# Shaping a minibinder against a glutaredoxin

The target is a glutaredoxin from Thermoactinomycetaceae, a member of a family of small redox proteins. The site spans strands, loops and a helical stretch, mixing polar side chains with hydrophobic ones.

Target sequence: MNNQQVTLLTHPGCFGGRRARNYLKNQRIPFEEIHWSEIPSEFRNKLNSLVVVSPTILVGNRVLRGFDSDQFQQVYHQQVKDE

Starting binder, 94 residues: SEKEEKKKLEKKLNELQKKLNKLKEELKKEGKVNSMIVLAQDGKVSILFILRFKDKKGKTVKGHVTKTYEEKKYNPDEVVAEMRREIEREVEKN

Backbone model:
């Protein structure tokens, strides 16, 4: 059973965001979606390295730039790794 | 060792994330919070709560609360208590 939090950060009208959302729904993976416009500028500065790509997917403490289903599956289903 | 320290910090972060999710769900039921982000990077943990609540006139109001903590110094229970206090304060001032 995977209990990792999944958060989808998107811009309205983003094709990658739509694909990611549909993928998560089809996989029955719980997630929250937040539009970048809802994130205050103070916090967006902390996310600076994440802002250039929509969608950005937060999986627990891991950050995925863009949606690639193979990359997502590897991160979502893996055990916590030492790096 | 660095490996043991990293594991301890990760366990503390996981504890924090779990408790913050519980707070989020509680405050969602009270009609105060919409969503939350926890970001750990560069030796810091940053937390954002996005608020959505009704003001005294019944109009929907949007707001936020954000805080940043040093990853080696914070206590999860104290962080959760501070976030709850700050969210309640923000809701009360409309």

All structures and shifts in binding here come from computation, and no measurement has confirmed them. Each mutant is built on the best binder so far, the incumbent, and compared with it. Changes are always in the binder.

## What comes of methionine 36 to tryptophan, isoleucine 50 to asparagine and threonine 68 to methionine?

In the binder's sheet, Met36 grazes target Glu32 and Ile34, Ile50 rests against target Glu38, and Thr68 hydrogen-bonds to target Lys46.

The trio is predicted to weaken binding and is dropped. Trp36 reaches target Gln5, but Asn50 makes only glancing contact and Met68 meets Lys46 without a hydrogen bond. Binder Asn21 and Gln41 lose hydrogen bonds too. No single change can be blamed.

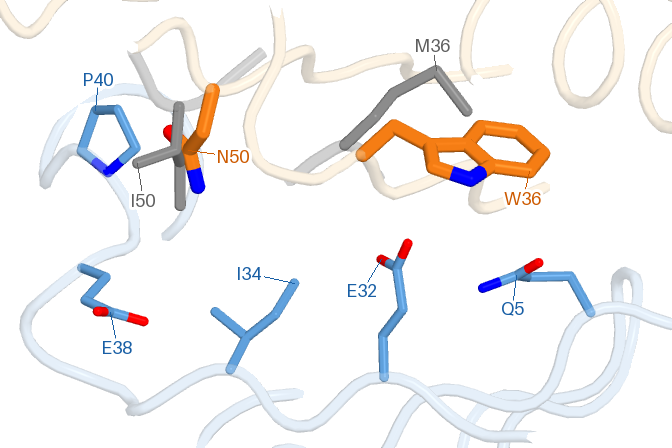
Methionine 36 to tryptophan and isoleucine 50 to asparagine, with old side chains gray, new ones orange and target Gln5, Glu32, Ile34, Glu38 and Pro40 blue. Throughout, dashed lines are the polar contacts of just the one model drawn; some don't hold up in repeat predictions, and the text doesn't count them.

## What does arginine 52 to glutamate do?

Arg52, on the binder's second strand, forms a salt bridge with target Glu38.

Predicted binding holds level, and the incumbent stays. Glu52 finds no lasting partner, so the bridge seems dispensable, perhaps because water competes for exposed charges.

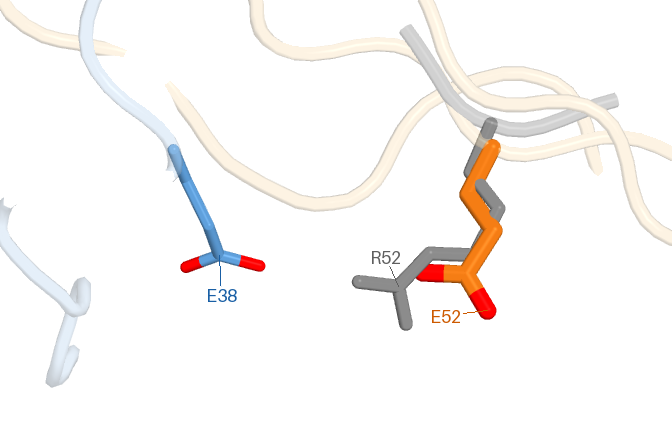
Arginine 52 to glutamate, beside target Glu38.

## How about lysine 24 to leucine, lysine 28 to leucine and histidine 64 to valine?

Both lysines reach from the binder's first helix to form salt bridges with target Glu32. His64, on the third strand, lies against target Pro40.

This mutant is predicted to weaken binding greatly and is discarded. No reliable bound arrangement emerges, so its contacts are unknown. Stripping both charges from beside Glu32 is a plausible cause, though valine may contribute.

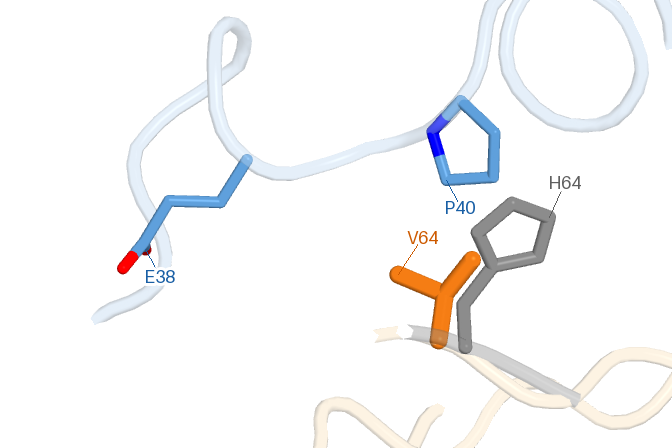
Histidine 64 to valine, near target Glu38 and Pro40.

## Where does isoleucine 37 to threonine lead?

On the binder's first strand, Ile37 nestles among target Ile34, Ile39 and Phe43.

The change is predicted to strengthen binding, giving a new incumbent. Thr37 still touches Ile34 and Phe43 and adds a hydrogen bond to target Thr7, while binder Met36's backbone bonds to target Gln5. Threonine's methyl and hydroxyl probably suit this border between greasy and polar surface.

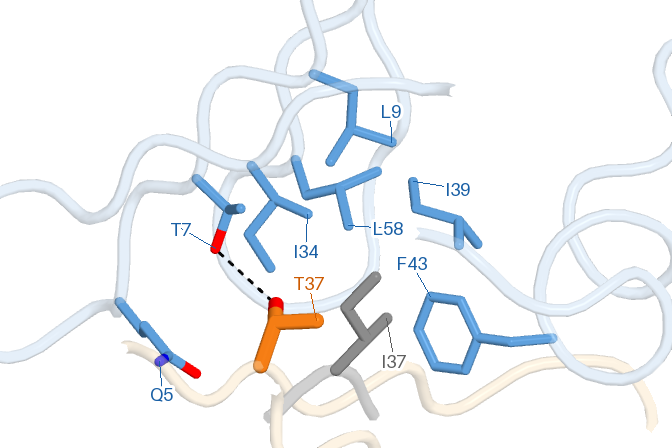
Isoleucine 37 to threonine, among target Thr7, Ile34, Ile39 and Phe43.

## What follows from asparagine 21 to glycine?

Asn21, in the first helix, now only brushes target Gln5.

Binding is predicted to stay much the same, and glycine is not kept. It makes no stable contact, and binder Lys28 loses its bridge to target Glu32. Neither loss appears costly.

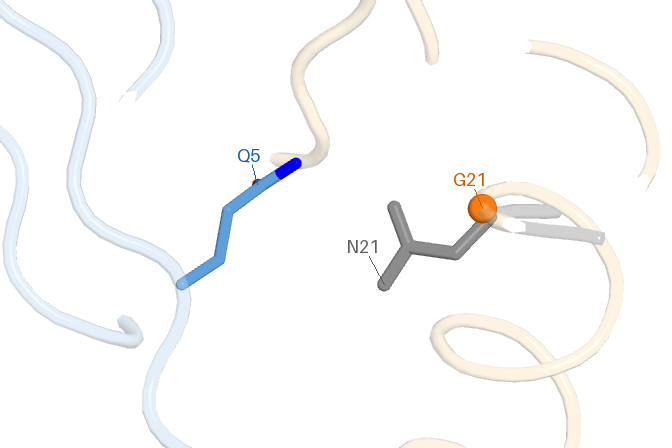
Asparagine 21 to glycine, near target Gln5.

## What about glutamate 10 to arginine, valine 38 to threonine and threonine 66 to isoleucine?

Glu10, in the first helix, has no regular partner. In the sheet, Val38 skims target Gln5 and Gly60, and Thr66 leans on target Glu42.

Together they are predicted to strengthen binding, and all join the incumbent. Arg10 forms a salt bridge with target Asp82, Thr38 hydrogen-bonds to Gln5 through backbone and side chain, and Ile66 adds contact with target Phe43. Each pairing makes chemical sense, but the credit cannot be divided.

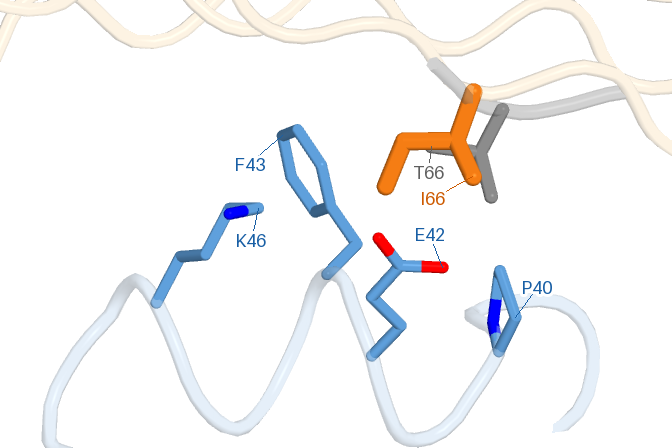
Threonine 66 to isoleucine, beside target Pro40, Glu42, Phe43 and Lys46.

## How does glutamine 17 to arginine fare?

Gln17 extends from the first helix to lie against target Gln5.

Arginine is predicted to strengthen binding and is carried forward. It keeps that contact and hydrogen-bonds to target Asn61 and the backbone of target Gly60. Its length and multiple donors likely let it fasten this loop. Binder Lys28 also regains its salt bridge.

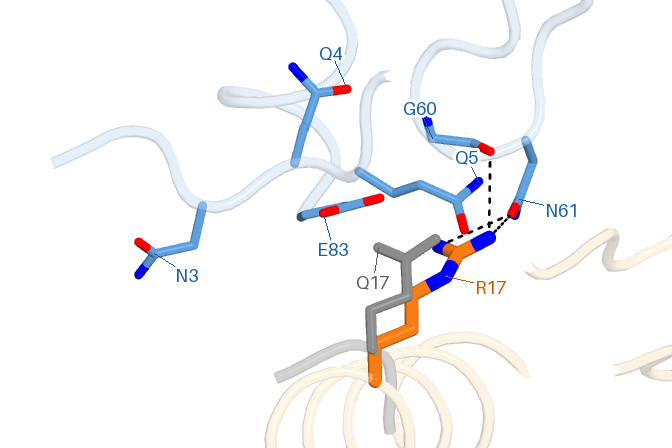
Glutamine 17 to arginine, with target Gln5, Gly60 and Asn61.

## And lysine 18 to glutamine?

One step along the helix, Lys18 hardly reaches target Asn3.

The prediction shows no real shift in binding, so lysine remains. Gln18 has no persistent contact, suggesting this position lies outside the working interface.

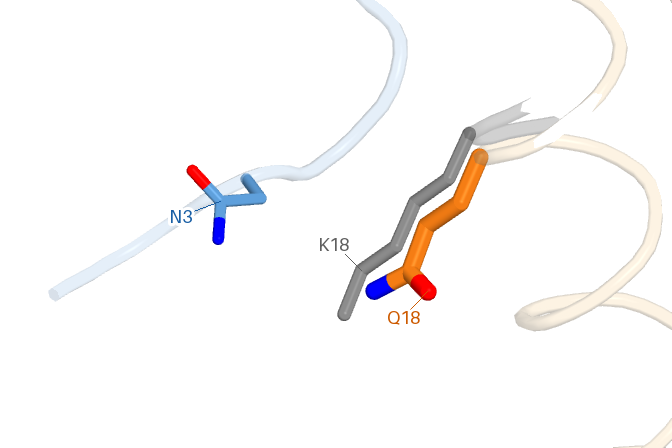
Lysine 18 to glutamine, near target Asn3.

## What happens with isoleucine 50 to arginine?

Ile50, on the second strand, now sits against target Ile34 and Glu38.

The swap is predicted to weaken binding sharply and is rejected. Arg50 gains a salt bridge to Glu38, yet binder Ser35 loses contact with Ile34 and binder Thr37 loses its bond to target Thr7. The long, charged side chain may unsettle the neighboring strand.

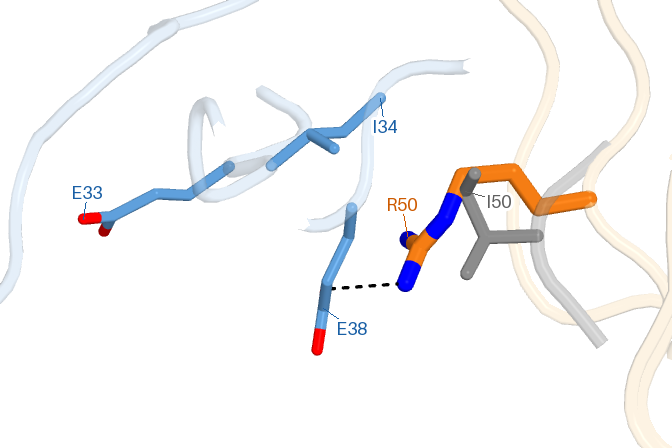
Isoleucine 50 to arginine, beside target Glu33, Ile34 and Glu38.

## What is the effect of lysine 24 to tyrosine?

Helical Lys24 lies along target Glu32 and pairs with its charge.

Tyrosine is predicted to weaken binding, so the incumbent stands. Tyr24 touches and hydrogen-bonds to Glu32, but binder Lys28's bridge disappears too. A neutral hydroxyl seems a poor substitute for positive charge here.

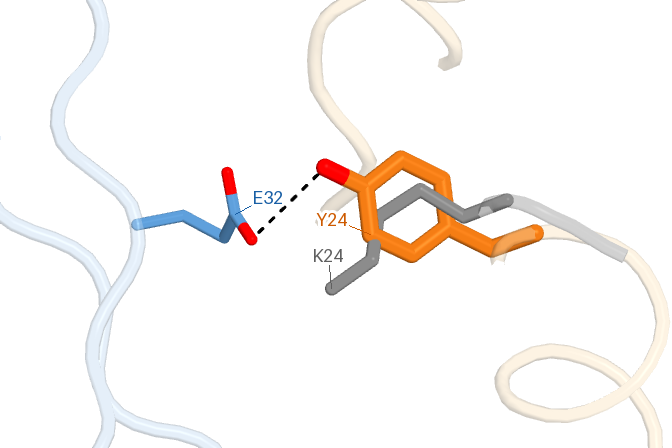
Lysine 24 to tyrosine, facing target Glu32.

## What does asparagine 21 to glutamine bring?

In this incumbent, the helix's Asn21 has no consistent contact with the target.

Predicted binding is essentially unchanged, and asparagine stays. Gln21 just grazes target Glu32, while binder Lys28's bridge lapses. As with glycine, little seems to depend on this side chain.

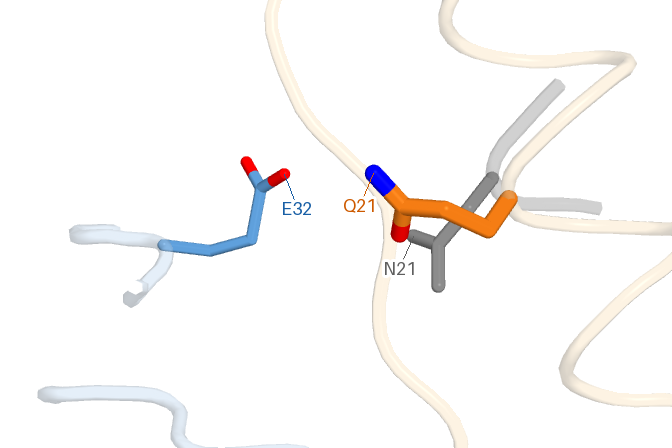
Asparagine 21 to glutamine, near target Glu32.

## How do lysine 24 to histidine, methionine 36 to tyrosine and leucine 48 to tryptophan play out?

Lys24 forms its salt bridge with target Glu32, to which Met36's backbone also hydrogen-bonds. Leu48, on the second strand, covers target Pro40 and Phe43.

The combination is predicted to weaken binding severely and is set aside. The complex cannot be modelled with confidence. Lost charge or crowding by the rings could be responsible, but these remain guesses.

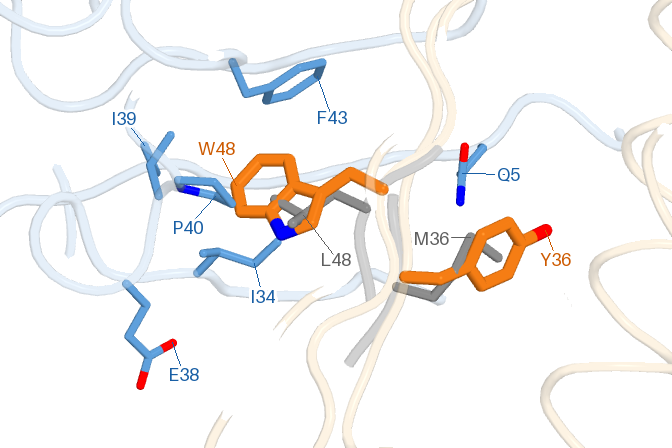
Leucine 48 to tryptophan and methionine 36 to tyrosine, near target Gln5, Ile34, Pro40 and Phe43.

## What of asparagine 34 to glycine, serine 46 to aspartate and isoleucine 50 to asparagine?

In the sheet, Asn34 brushes target Glu32 and Glu38, Ser46 meets target Phe43 and Lys46, and Ile50 contacts target Ile34 and Glu38.

These changes are predicted to weaken binding, and none is kept. Asp46 gains a bridge to Lys46, but Gly34 and Asn50 scarcely touch the target, and binder Ile66 leaves Phe43. Asn50 is a suspect, having appeared in an earlier setback, though never alone.

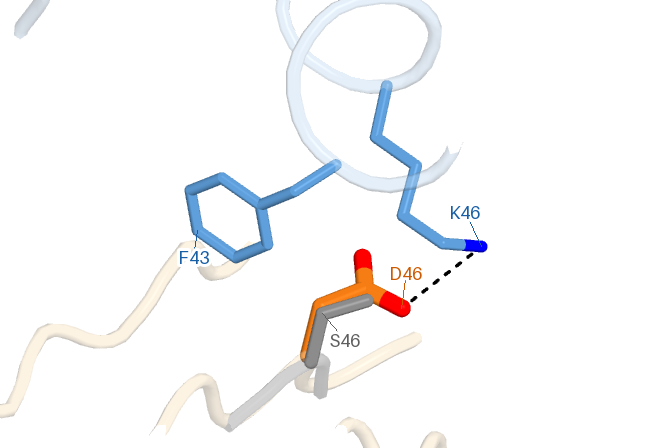
Serine 46 to aspartate, beside target Phe43 and Lys46.

## What results from arginine 10 to tryptophan?

Arg10, in the first helix, now rests on target Glu83, without its earlier salt bridge.

Binding is predicted to be about equal, so arginine stays. Trp10 touches the same residue, suggesting that charge is not essential here.

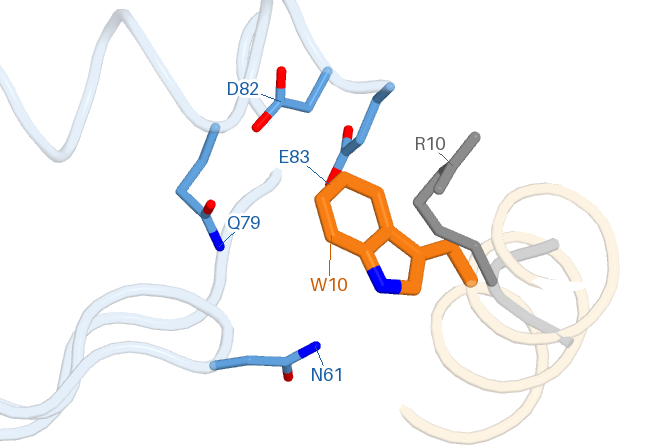
Arginine 10 to tryptophan, near target Asn61, Asp82 and Glu83.

## Where does leucine 39 to proline take the design?

From the first strand, Leu39 presses against target Phe43, Lys46 and Leu47.

A large weakening of binding is predicted, and leucine is retained. Pro39 still touches Phe43 and Leu47, but both it and binder Ser46 lose Lys46. Shorter and lacking a backbone NH, proline probably fills the patch poorly and distorts the strand.

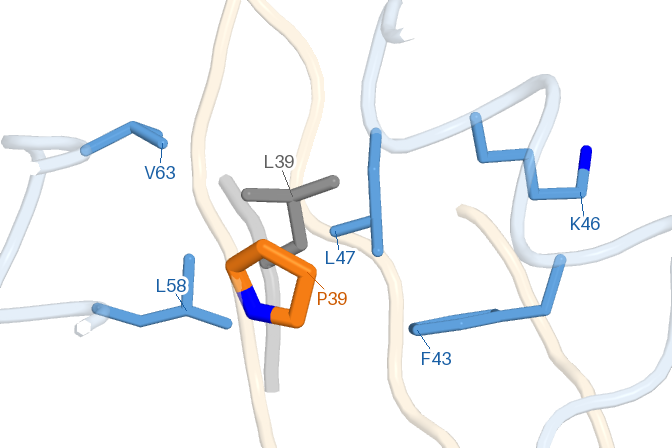
Leucine 39 to proline, among target Phe43, Lys46 and Leu47.

## What comes of glutamate 82 to aspartate?

Binder Glu82, in the second helix, has no regular contact with the target.

Predicted binding is unmoved, as is the incumbent. Aspartate finds no partner either, as expected away from the interface.

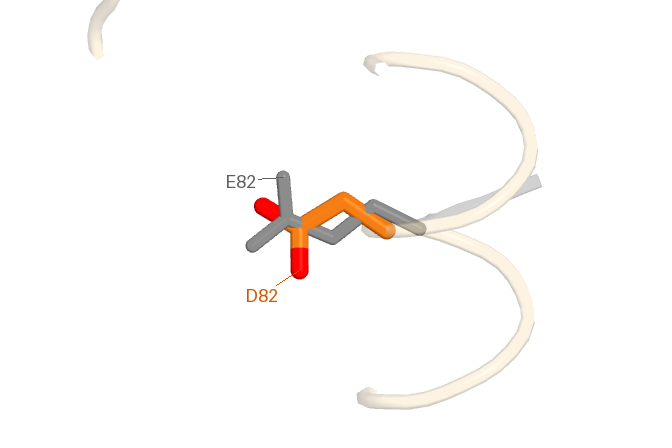
Glutamate 82 to aspartate, with no target residue close enough to draw.

## What does threonine 37 to isoleucine do?

Thr37, on the first strand, hydrogen-bonds to target Thr7 and touches target Ile34 and Phe43.

Reverting is predicted to weaken binding, so threonine remains. Ile37 reaches target Leu58 but cannot hydrogen-bond to Thr7. Binder Thr38 also loses its bonds to target Gln5, and Arg17 its bond to target Gly60. The hydroxyl seems to help align this wider network.

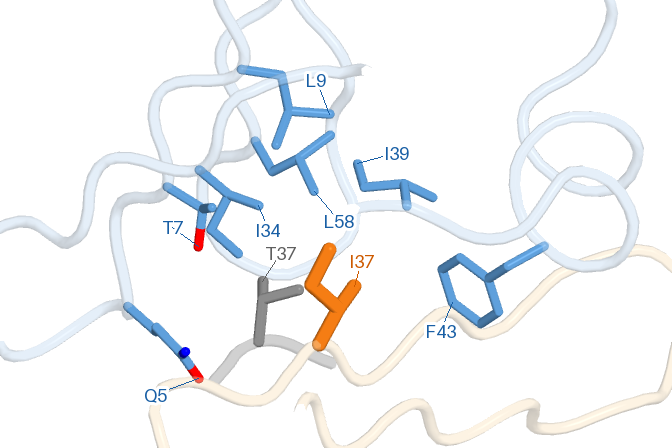
Threonine 37 to isoleucine, among target Thr7, Ile34, Phe43 and Leu58.

## The final design

The best binder carries Arg10, Arg17, Thr37, Thr38 and Ile66. It is predicted to bind far more strongly than the starting design, with a confidently modelled interface.

Final sequence: SEKEEKKKLRKKLNELRKKLNKLKEELKKEGKVNSMTTLAQDGKVSILFILRFKDKKGKTVKGHVIKTYEEKKYNPDEVVAEMRREIEREVEKN

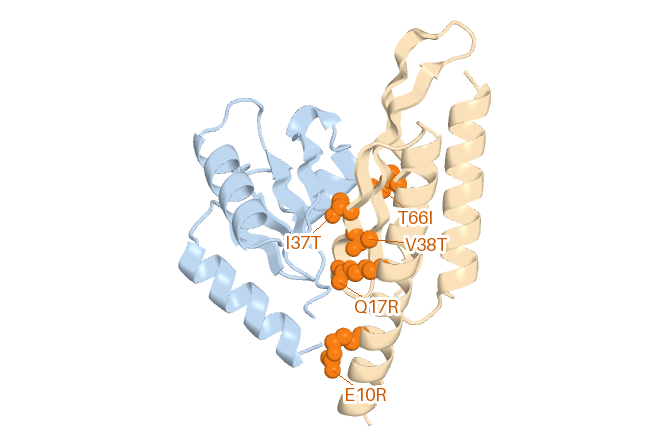
The final complex, with the target pale blue, the binder pale orange and side chains that differ from the start as orange spheres.

## What this target wants

The predictions favor hydrogen bonds beside a hydrophobic center. Binder position 37 wants a small hydroxyl-bearing side chain for target Thr7, and position 17 a long donor for target Gly60 and Asn61. Position 24 prefers positive charge facing target Glu32. Leu39 suits target Phe43 and Leu47, and Ile50 suits target Ile34. Thr38, Leu48 and Ile66 fit their surroundings, though none is tested alone.

Binder positions 10, 18, 21, 52 and 82 tolerate the substitutions tried. The predictions argue against proline at 39, arginine at 50 and removing the charge at 24, and they suggest that a new salt bridge is a poor bargain when it costs neighboring contacts.